# Fitting a minibinder to a Helicobacter MerR family regulator

The binder covers a largely helical surface of a MerR family transcriptional regulator from Helicobacter: a long hydrophobic strip, edged with lysines and glutamates, that leads into a patch rich in aromatic side chains.

Target sequence: MSYTILQAEHKSGIPSRKIRFWLDKGLFPHIYKDKNGVRFFSAKDIDWLCWINLYRELGMSIKELKYYRDLCDKGDETLKERLKMIQEQKKKNLAQIIKAQENVLMLEYKEKFYEDILKNGRKAIYAGFNECKAAMKKYKG

Starting binder, with 79 residues and three helices: MFRILAYMARDLRKSGNPILYDMLQRLVRRLRQIYDLLKNSSGDDDDDSEELFREAFRRFIRLFFRMVADSDDDDDDDD

A model of the two together, with the target as the first chain:
């Protein structure tokens, strides 16, 4: 069974403009073309299309996905390299979670800072800061 | 690693600024969450996970000391 770009859009929910962009970038090197150059998607091509969309959202570049596709095409001899690519992407996403935690911490501080000013006035929020600074000095290493 | 944070919290508690004390407690909770995340995702002996945690620890400590310093250099417009 073969599908046009519009039929692939309807089956995948992925906009045809995005599908065409990935075609032009070479992410479907074995796509069937008829005598007029019109491209048709197999069921496996639709599955790959959905995986591309997911991997793009995970942060994989077009270049990385082309390499990953090439490895898949070579069969099981590349399983270790494919695993390594997935592990590296997982590590990048873990780093993003950590960065988001750091960002939320700073925002929580500023939130408490302004909440305290609104409740108690500006002078009250500085009470004890010099004492805190002095107490923390021995931990600056 | 977490023991030094407990000592900091003990000393900070006496200073009379509840905002910084609460922020240190929040920092400790988030570092524990990050530790568990990395351990569950990569196992105990993964060198990359250990390095990622150490970097997170250093960044969070640096961030906390930025909060401590904030009151000193806040050249506010209170003329």
């Amino acid at each position: 069974m073969s599908y046009t770009i519009l039929q692939a859009e309807h089956k995948s929910g992925i906009p045809s403009r995005k599908i065409r962009f990935w075609l032009d970038k070479g992410l479907f090197p074995h796509i069937y073309k008829d005598k007029n150059g019109v491209r048709f998607f197999s069921a496996k091509d639709i599955d790959w299309l959905c995986w591309i969309n997911l991997y793009r959202e995970l942060g994989m570049s077009i270049k990385e996905l082309k390499y990953y596709r090439d490895l898949c095409d070579k069969g099981d001899e590349t399983l270790k390299e494919r695993l390594k690519m997935i592990q590296e992407q997982k590590k990048k996403n873990l780093a993003q979670i950590i960065k988001a935690q750091e960002n939320v911490l700073m925002l929580e501080y500023k939130e408490k800072f302004y909440e305290d000013i609104l409740k108690n006035g500006r002078k009250a929020i500085y009470a004890g800061f010099n004492e805190c600074k002095a107490a923390m000095k021995k931990y600056k290493g | 690693m977490f023991r030094i944070l407990a000592y900091m919290a003990r000393d900070l508690r006496k200073s009379g600024n509840p905002i910084l004390y609460d922020m240190l407690q929040r920092l400790v909770r988030r570092l524990r969450q990050i530790y568990d995340l990395l351990k569950n995702s990569s196992g105990d002996d993964d060198d990359d996970s250990e390095e990622l945690f150490r970097e997170a620890f250093r960044r969070f400590i640096r961030l906390f000391f930025r909060m401590v310093a904030d009151s000193d250099d806040d050249d506010d417009d209170d003329d």

All structures and effects on binding described here are computed, and none has been tested at the bench.

Binder helix 1 lies against target C132, M136 and Y139, while helices 2 and 3 follow the strip through target L94, I98, L105 and Y109. Every swap is made in the binder, and each trial is compared with the parent sequence, the best design up to that point.

## Trial 1: L27Y and R59K

Our model suggests that L27Y with R59K severely hinders recognition of the target. In the parent sequence, L27 on helix 2 rests on target L105, and R59 on helix 3 forms a salt bridge with target E102. The variant cannot be placed reliably. Tyrosine may crowd the interface, or lysine may pair less well, but the effects cannot be separated. Both swaps are dropped.

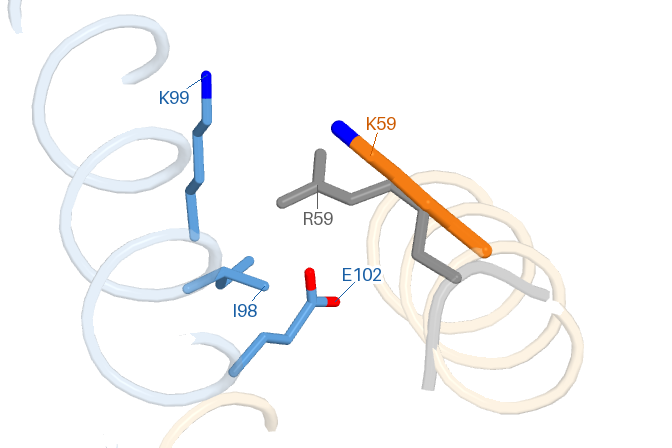
R59K beside target I98, K99 and E102, with the old side chain gray, the new one orange and target residues blue. Only one of the repeated predictions is pictured each time, with dashes for its possible hydrogen bonds; only those that persist from model to model count as bonds in the text.

## Trial 2: D11A

The predicted binding call for D11A is a loss. On helix 1, D11 forms a salt bridge with target K138 and a hydrogen bond to target Y139. Alanine makes neither, and binder Y7 and M8 also lose contacts with that tyrosine. New packing elsewhere apparently cannot replace this polar anchor, so D11 stays.

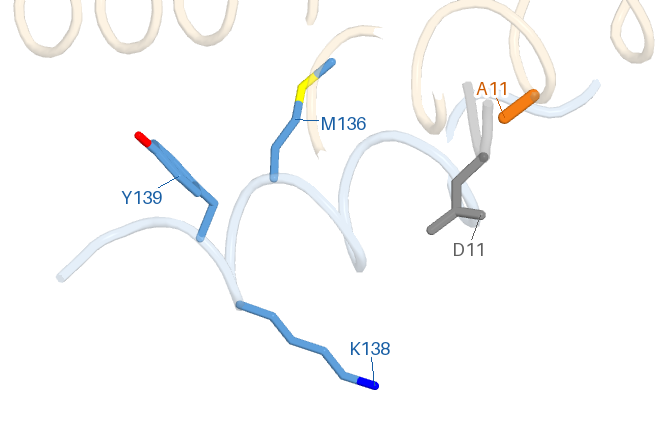
D11A with target M136, K138 and Y139.

## Trial 3: L27M

After L27M, the binder is expected to show about the same affinity as the parent sequence. Methionine meets target L105 just as leucine does, suggesting that either medium-sized hydrophobic side chain serves. Leucine is retained.

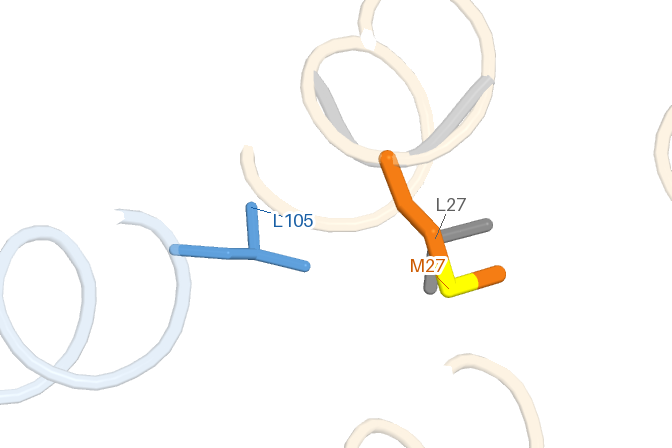
L27M next to target L105.

## Trial 4: M67H

With M67H, the modeled association with the target seems to deteriorate sharply. M67 on helix 3 lies against target L105 and Y109, whereas the variant has no dependable bound arrangement. A polar imidazole probably suits these greasy surroundings poorly. The swap is discarded.

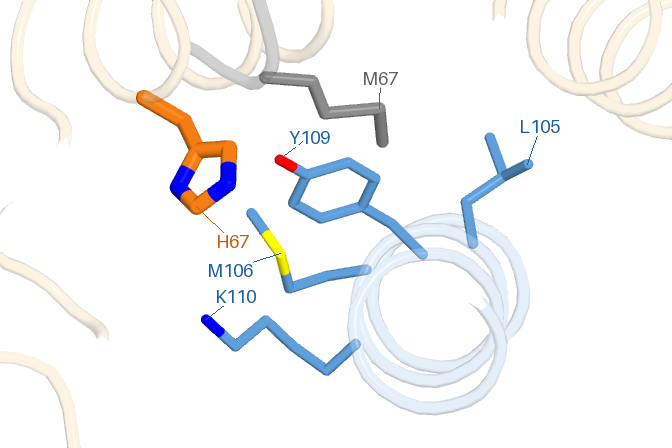
M67H, laid onto the earlier design's pose, with target L105, M106, Y109 and K110.

## Trial 5: L52Y

Our model suggests that L52Y greatly impairs recognition. L52 on helix 3 only grazes target L94, A95 and I98, yet with tyrosine there the binder's placement becomes uncertain. Those light contacts hardly explain so large an effect, though a rigid ring with a hydroxyl may simply not fit. The parent sequence stands.

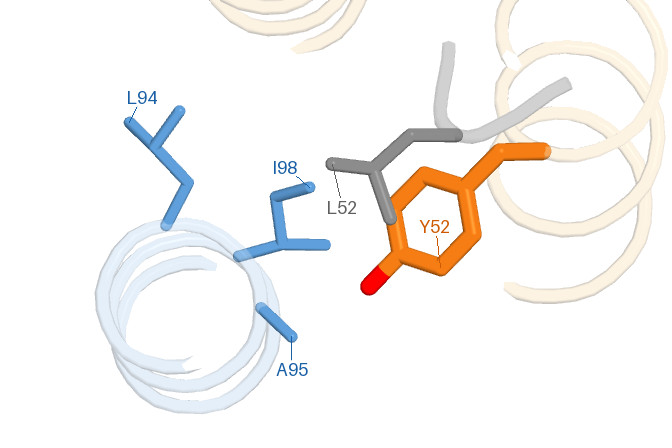
L52Y near target L94, A95 and I98.

## Trial 6: D48E

The computed binding call for D48E is essentially no change. D48 on helix 3 forms a salt bridge with target K91, which the longer glutamate merely brushes. This ion pair at the end of the interface probably contributes little. Aspartate remains.

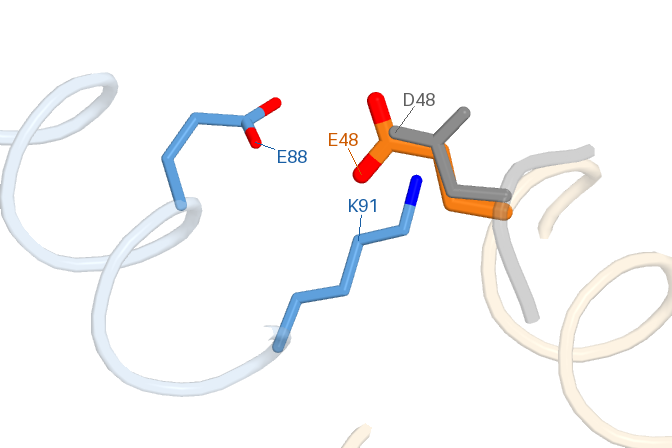
D48E with target E88 and K91.

## Trial 7: F60Y

After F60Y, predicted affinity is roughly level with the parent sequence. Either ring on helix 3 sits against target Q101, E102 and L105, and tyrosine adds hydrogen bonds to the target backbone at I98 and E102. These may only repay the cost of stripping water from the hydroxyl. F60 is kept.

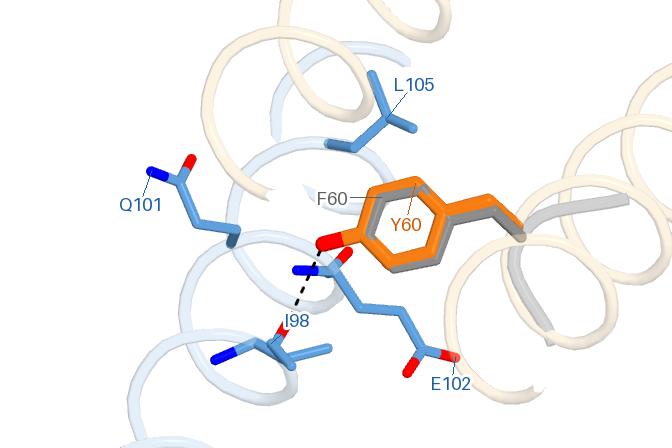
F60Y among target I98, Q101, E102 and L105.

## Trial 8: I19F and L52M

With I19F and L52M, the modeled association seems to improve. Near the start of helix 2, I19 touches target Y109 and D116; phenylalanine keeps the first and trades the second for target K112 and F113, plausibly better company for a ring. On helix 3, M52 settles against target L94 and A95, perhaps flexing into a space that tyrosine could not use. Binder Q33 also gains a hydrogen bond to target Q101. Neither swap can be credited alone, and both enter the parent sequence.

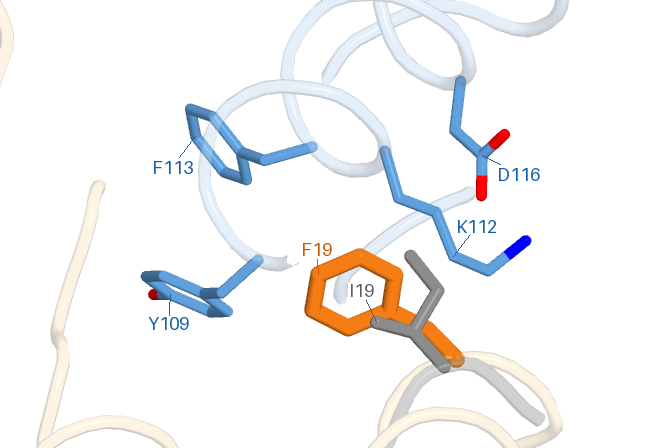
I19F with target Y109, K112, F113 and D116.

## Trial 9: S71L

Our model suggests that S71L enhances recognition of the target. In the parent sequence, this helix 3 serine scarcely reaches target K133. Leucine nestles among target Y109, F113, Y126 and F129, with a backbone hydrogen bond to Y126, while binder F19 picks up target I125. Filling this aromatic cluster with a nonpolar side chain is the likely benefit. S71L is carried forward.

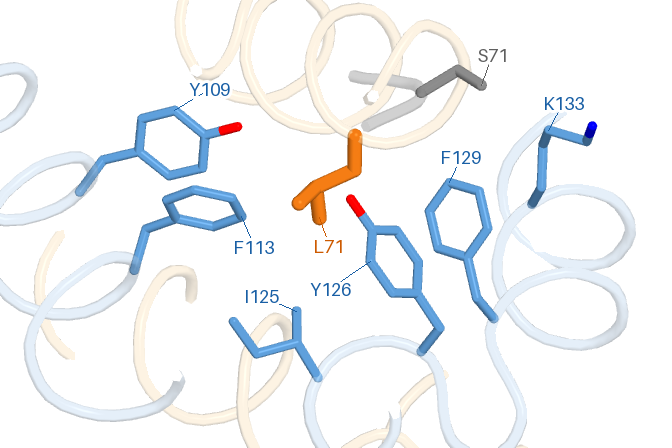
S71L with target Y109, F113, I125, Y126, F129 and K133.

## Trial 10: M67F

For M67F, the predicted binding call is no appreciable change. Phenylalanine preserves the contacts with target L105 and Y109 and adds M106, while binder L63 and L71 each give up an interaction. Since a ring fits, histidine's trouble was more likely polarity than bulk. M67 stays.

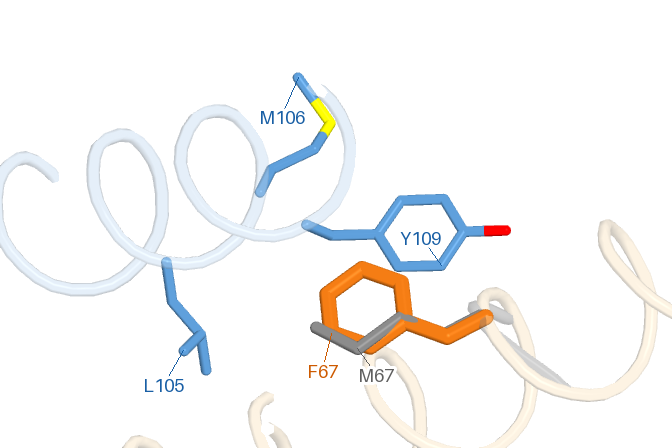
M67F against target L105, M106 and Y109.

## Trial 11: D72E

After D72E, the binder is expected to roughly match the parent sequence in affinity. Both acids, at the end of helix 3, touch target F129 and pair with target K133, so the extra methylene appears to offer nothing. The swap is not kept.

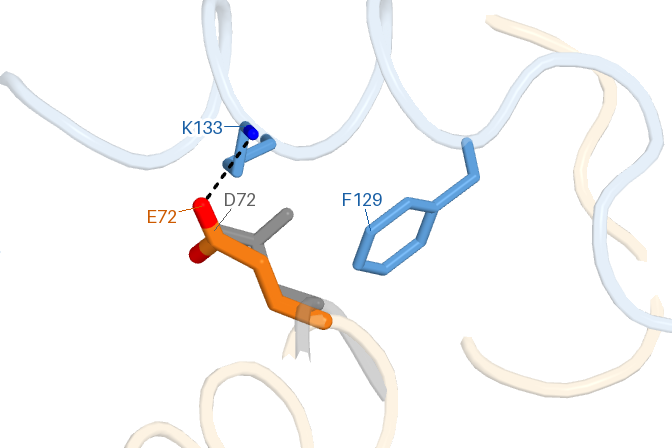
D72E beside target F129 and K133.

## Trial 12: L27M

With L27M, now in the updated parent sequence, the computed association seems to hold. Methionine again takes over leucine's contact with target L105, and no other contact shifts. Leucine remains.

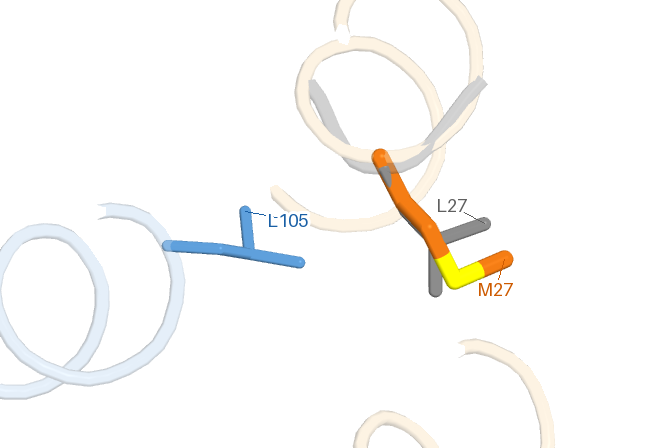
L27M facing target L105.

## Trial 13: F19P

Our model suggests that F19P strongly hinders recognition. Phenylalanine's packing against target Y109, K112, F113 and I125 gives way to a glancing touch on target D116. Binder N17 also loses its hydrogen bond to the backbone of target I125. Proline removes the aromatic surface and may reshape the start of helix 2 as well. F19 is retained.

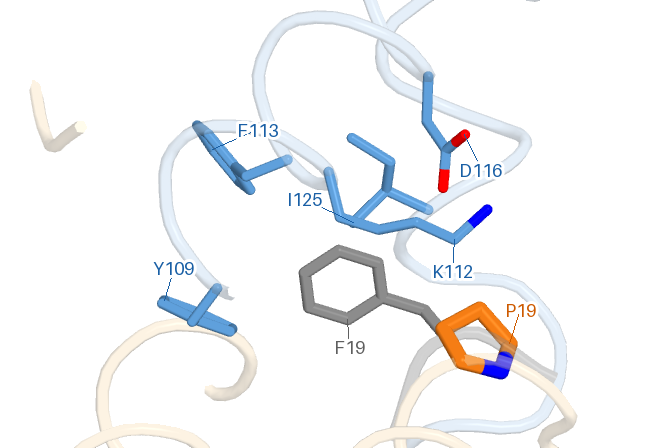
F19P with target Y109, K112, F113, D116 and I125.

## Trial 14: D22E

The modeled binding call for D22E is no real change. On helix 2, glutamate still leans on target K112 but lacks aspartate's salt bridge to it, hinting that this pair is dispensable. The parent sequence keeps D22.

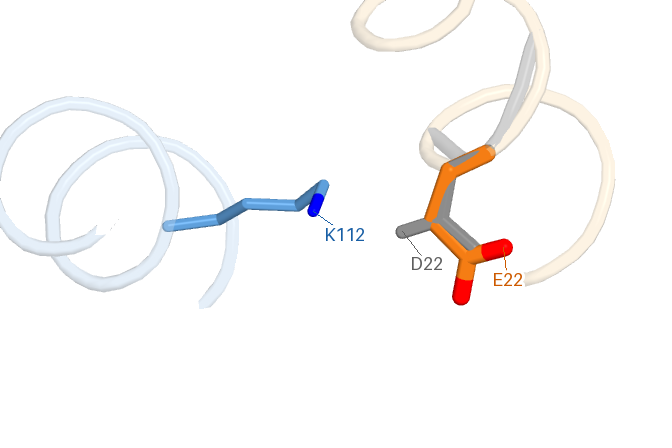
D22E next to target K112.

## Trial 15: D78L

After D78L, predicted affinity is about on a par with the parent sequence. Neither residue makes lasting contact with the target from this spot in the acidic tail, so leucine presumably has nothing to bury itself against. The swap is left out.

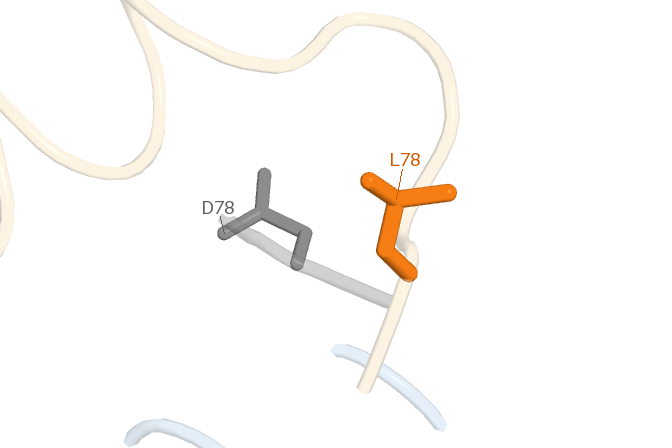
D78L, with the old binder laid onto the new pose and no target residue close enough to draw.

## Trial 16: D72E and D75E

With D72E and D75E, the modeled association seems to hold steady. E72 keeps the salt bridge to target K133. In the tail, where D75 had no stable partner, E75 gains packing and a backbone hydrogen bond with target Y126, and binder D74 reaches target F113. Ordering a flexible tail may cost as much as these contacts return. Neither swap is adopted.

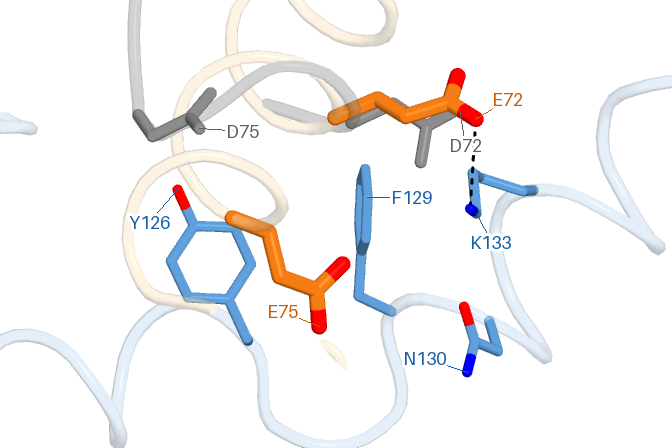
D72E and D75E with target Y126, F129, N130 and K133.

## What this target wants from a binder

The best design carries I19F, L52M and S71L. It is predicted to bind far better than the starting binder, and its interface is modeled with confidence.

Final sequence: MFRILAYMARDLRKSGNPFLYDMLQRLVRRLRQIYDLLKNSSGDDDDDSEEMFREAFRRFIRLFFRMVADLDDDDDDDD

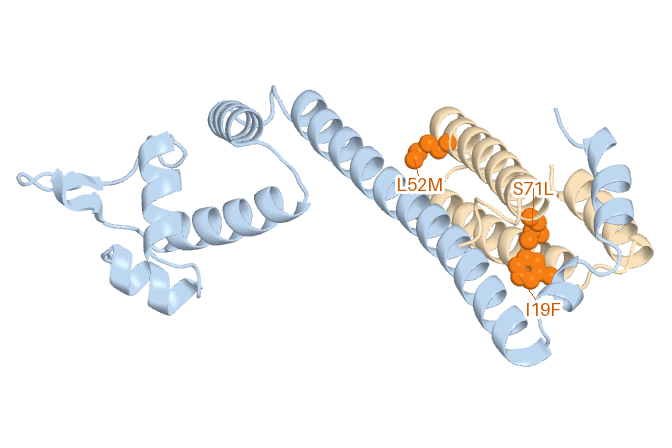
The final complex, with the target pale blue, the binder pale orange and the side chains changed by I19F, L52M and S71L as orange spheres.

The predictions favor hydrophobic side chains in the aromatic cluster of target Y109, F113, Y126 and F129. Leucine at binder position 71 is the clearest case, with phenylalanine at 19 beside it. Along the strip, they favor leucine or methionine at binder 27, methionine or phenylalanine at 67, and either phenylalanine or tyrosine at 60. Methionine suits 52, although its contribution is not separated from that of F19. Binder I34, L37 and L38 extend the nonpolar face, and M8, L12, F64 and F65 cover target M136, but these positions are untested.

Among the polar contacts, the predictions favor keeping binder D11 against target K138 and Y139. Lengthening the acids at binder 22, 48 and 72 or altering the tail brings no computed gain. The swaps to avoid are proline at 19, tyrosine at 52, histidine at 67, alanine at 11, and the combination of L27Y with R59K.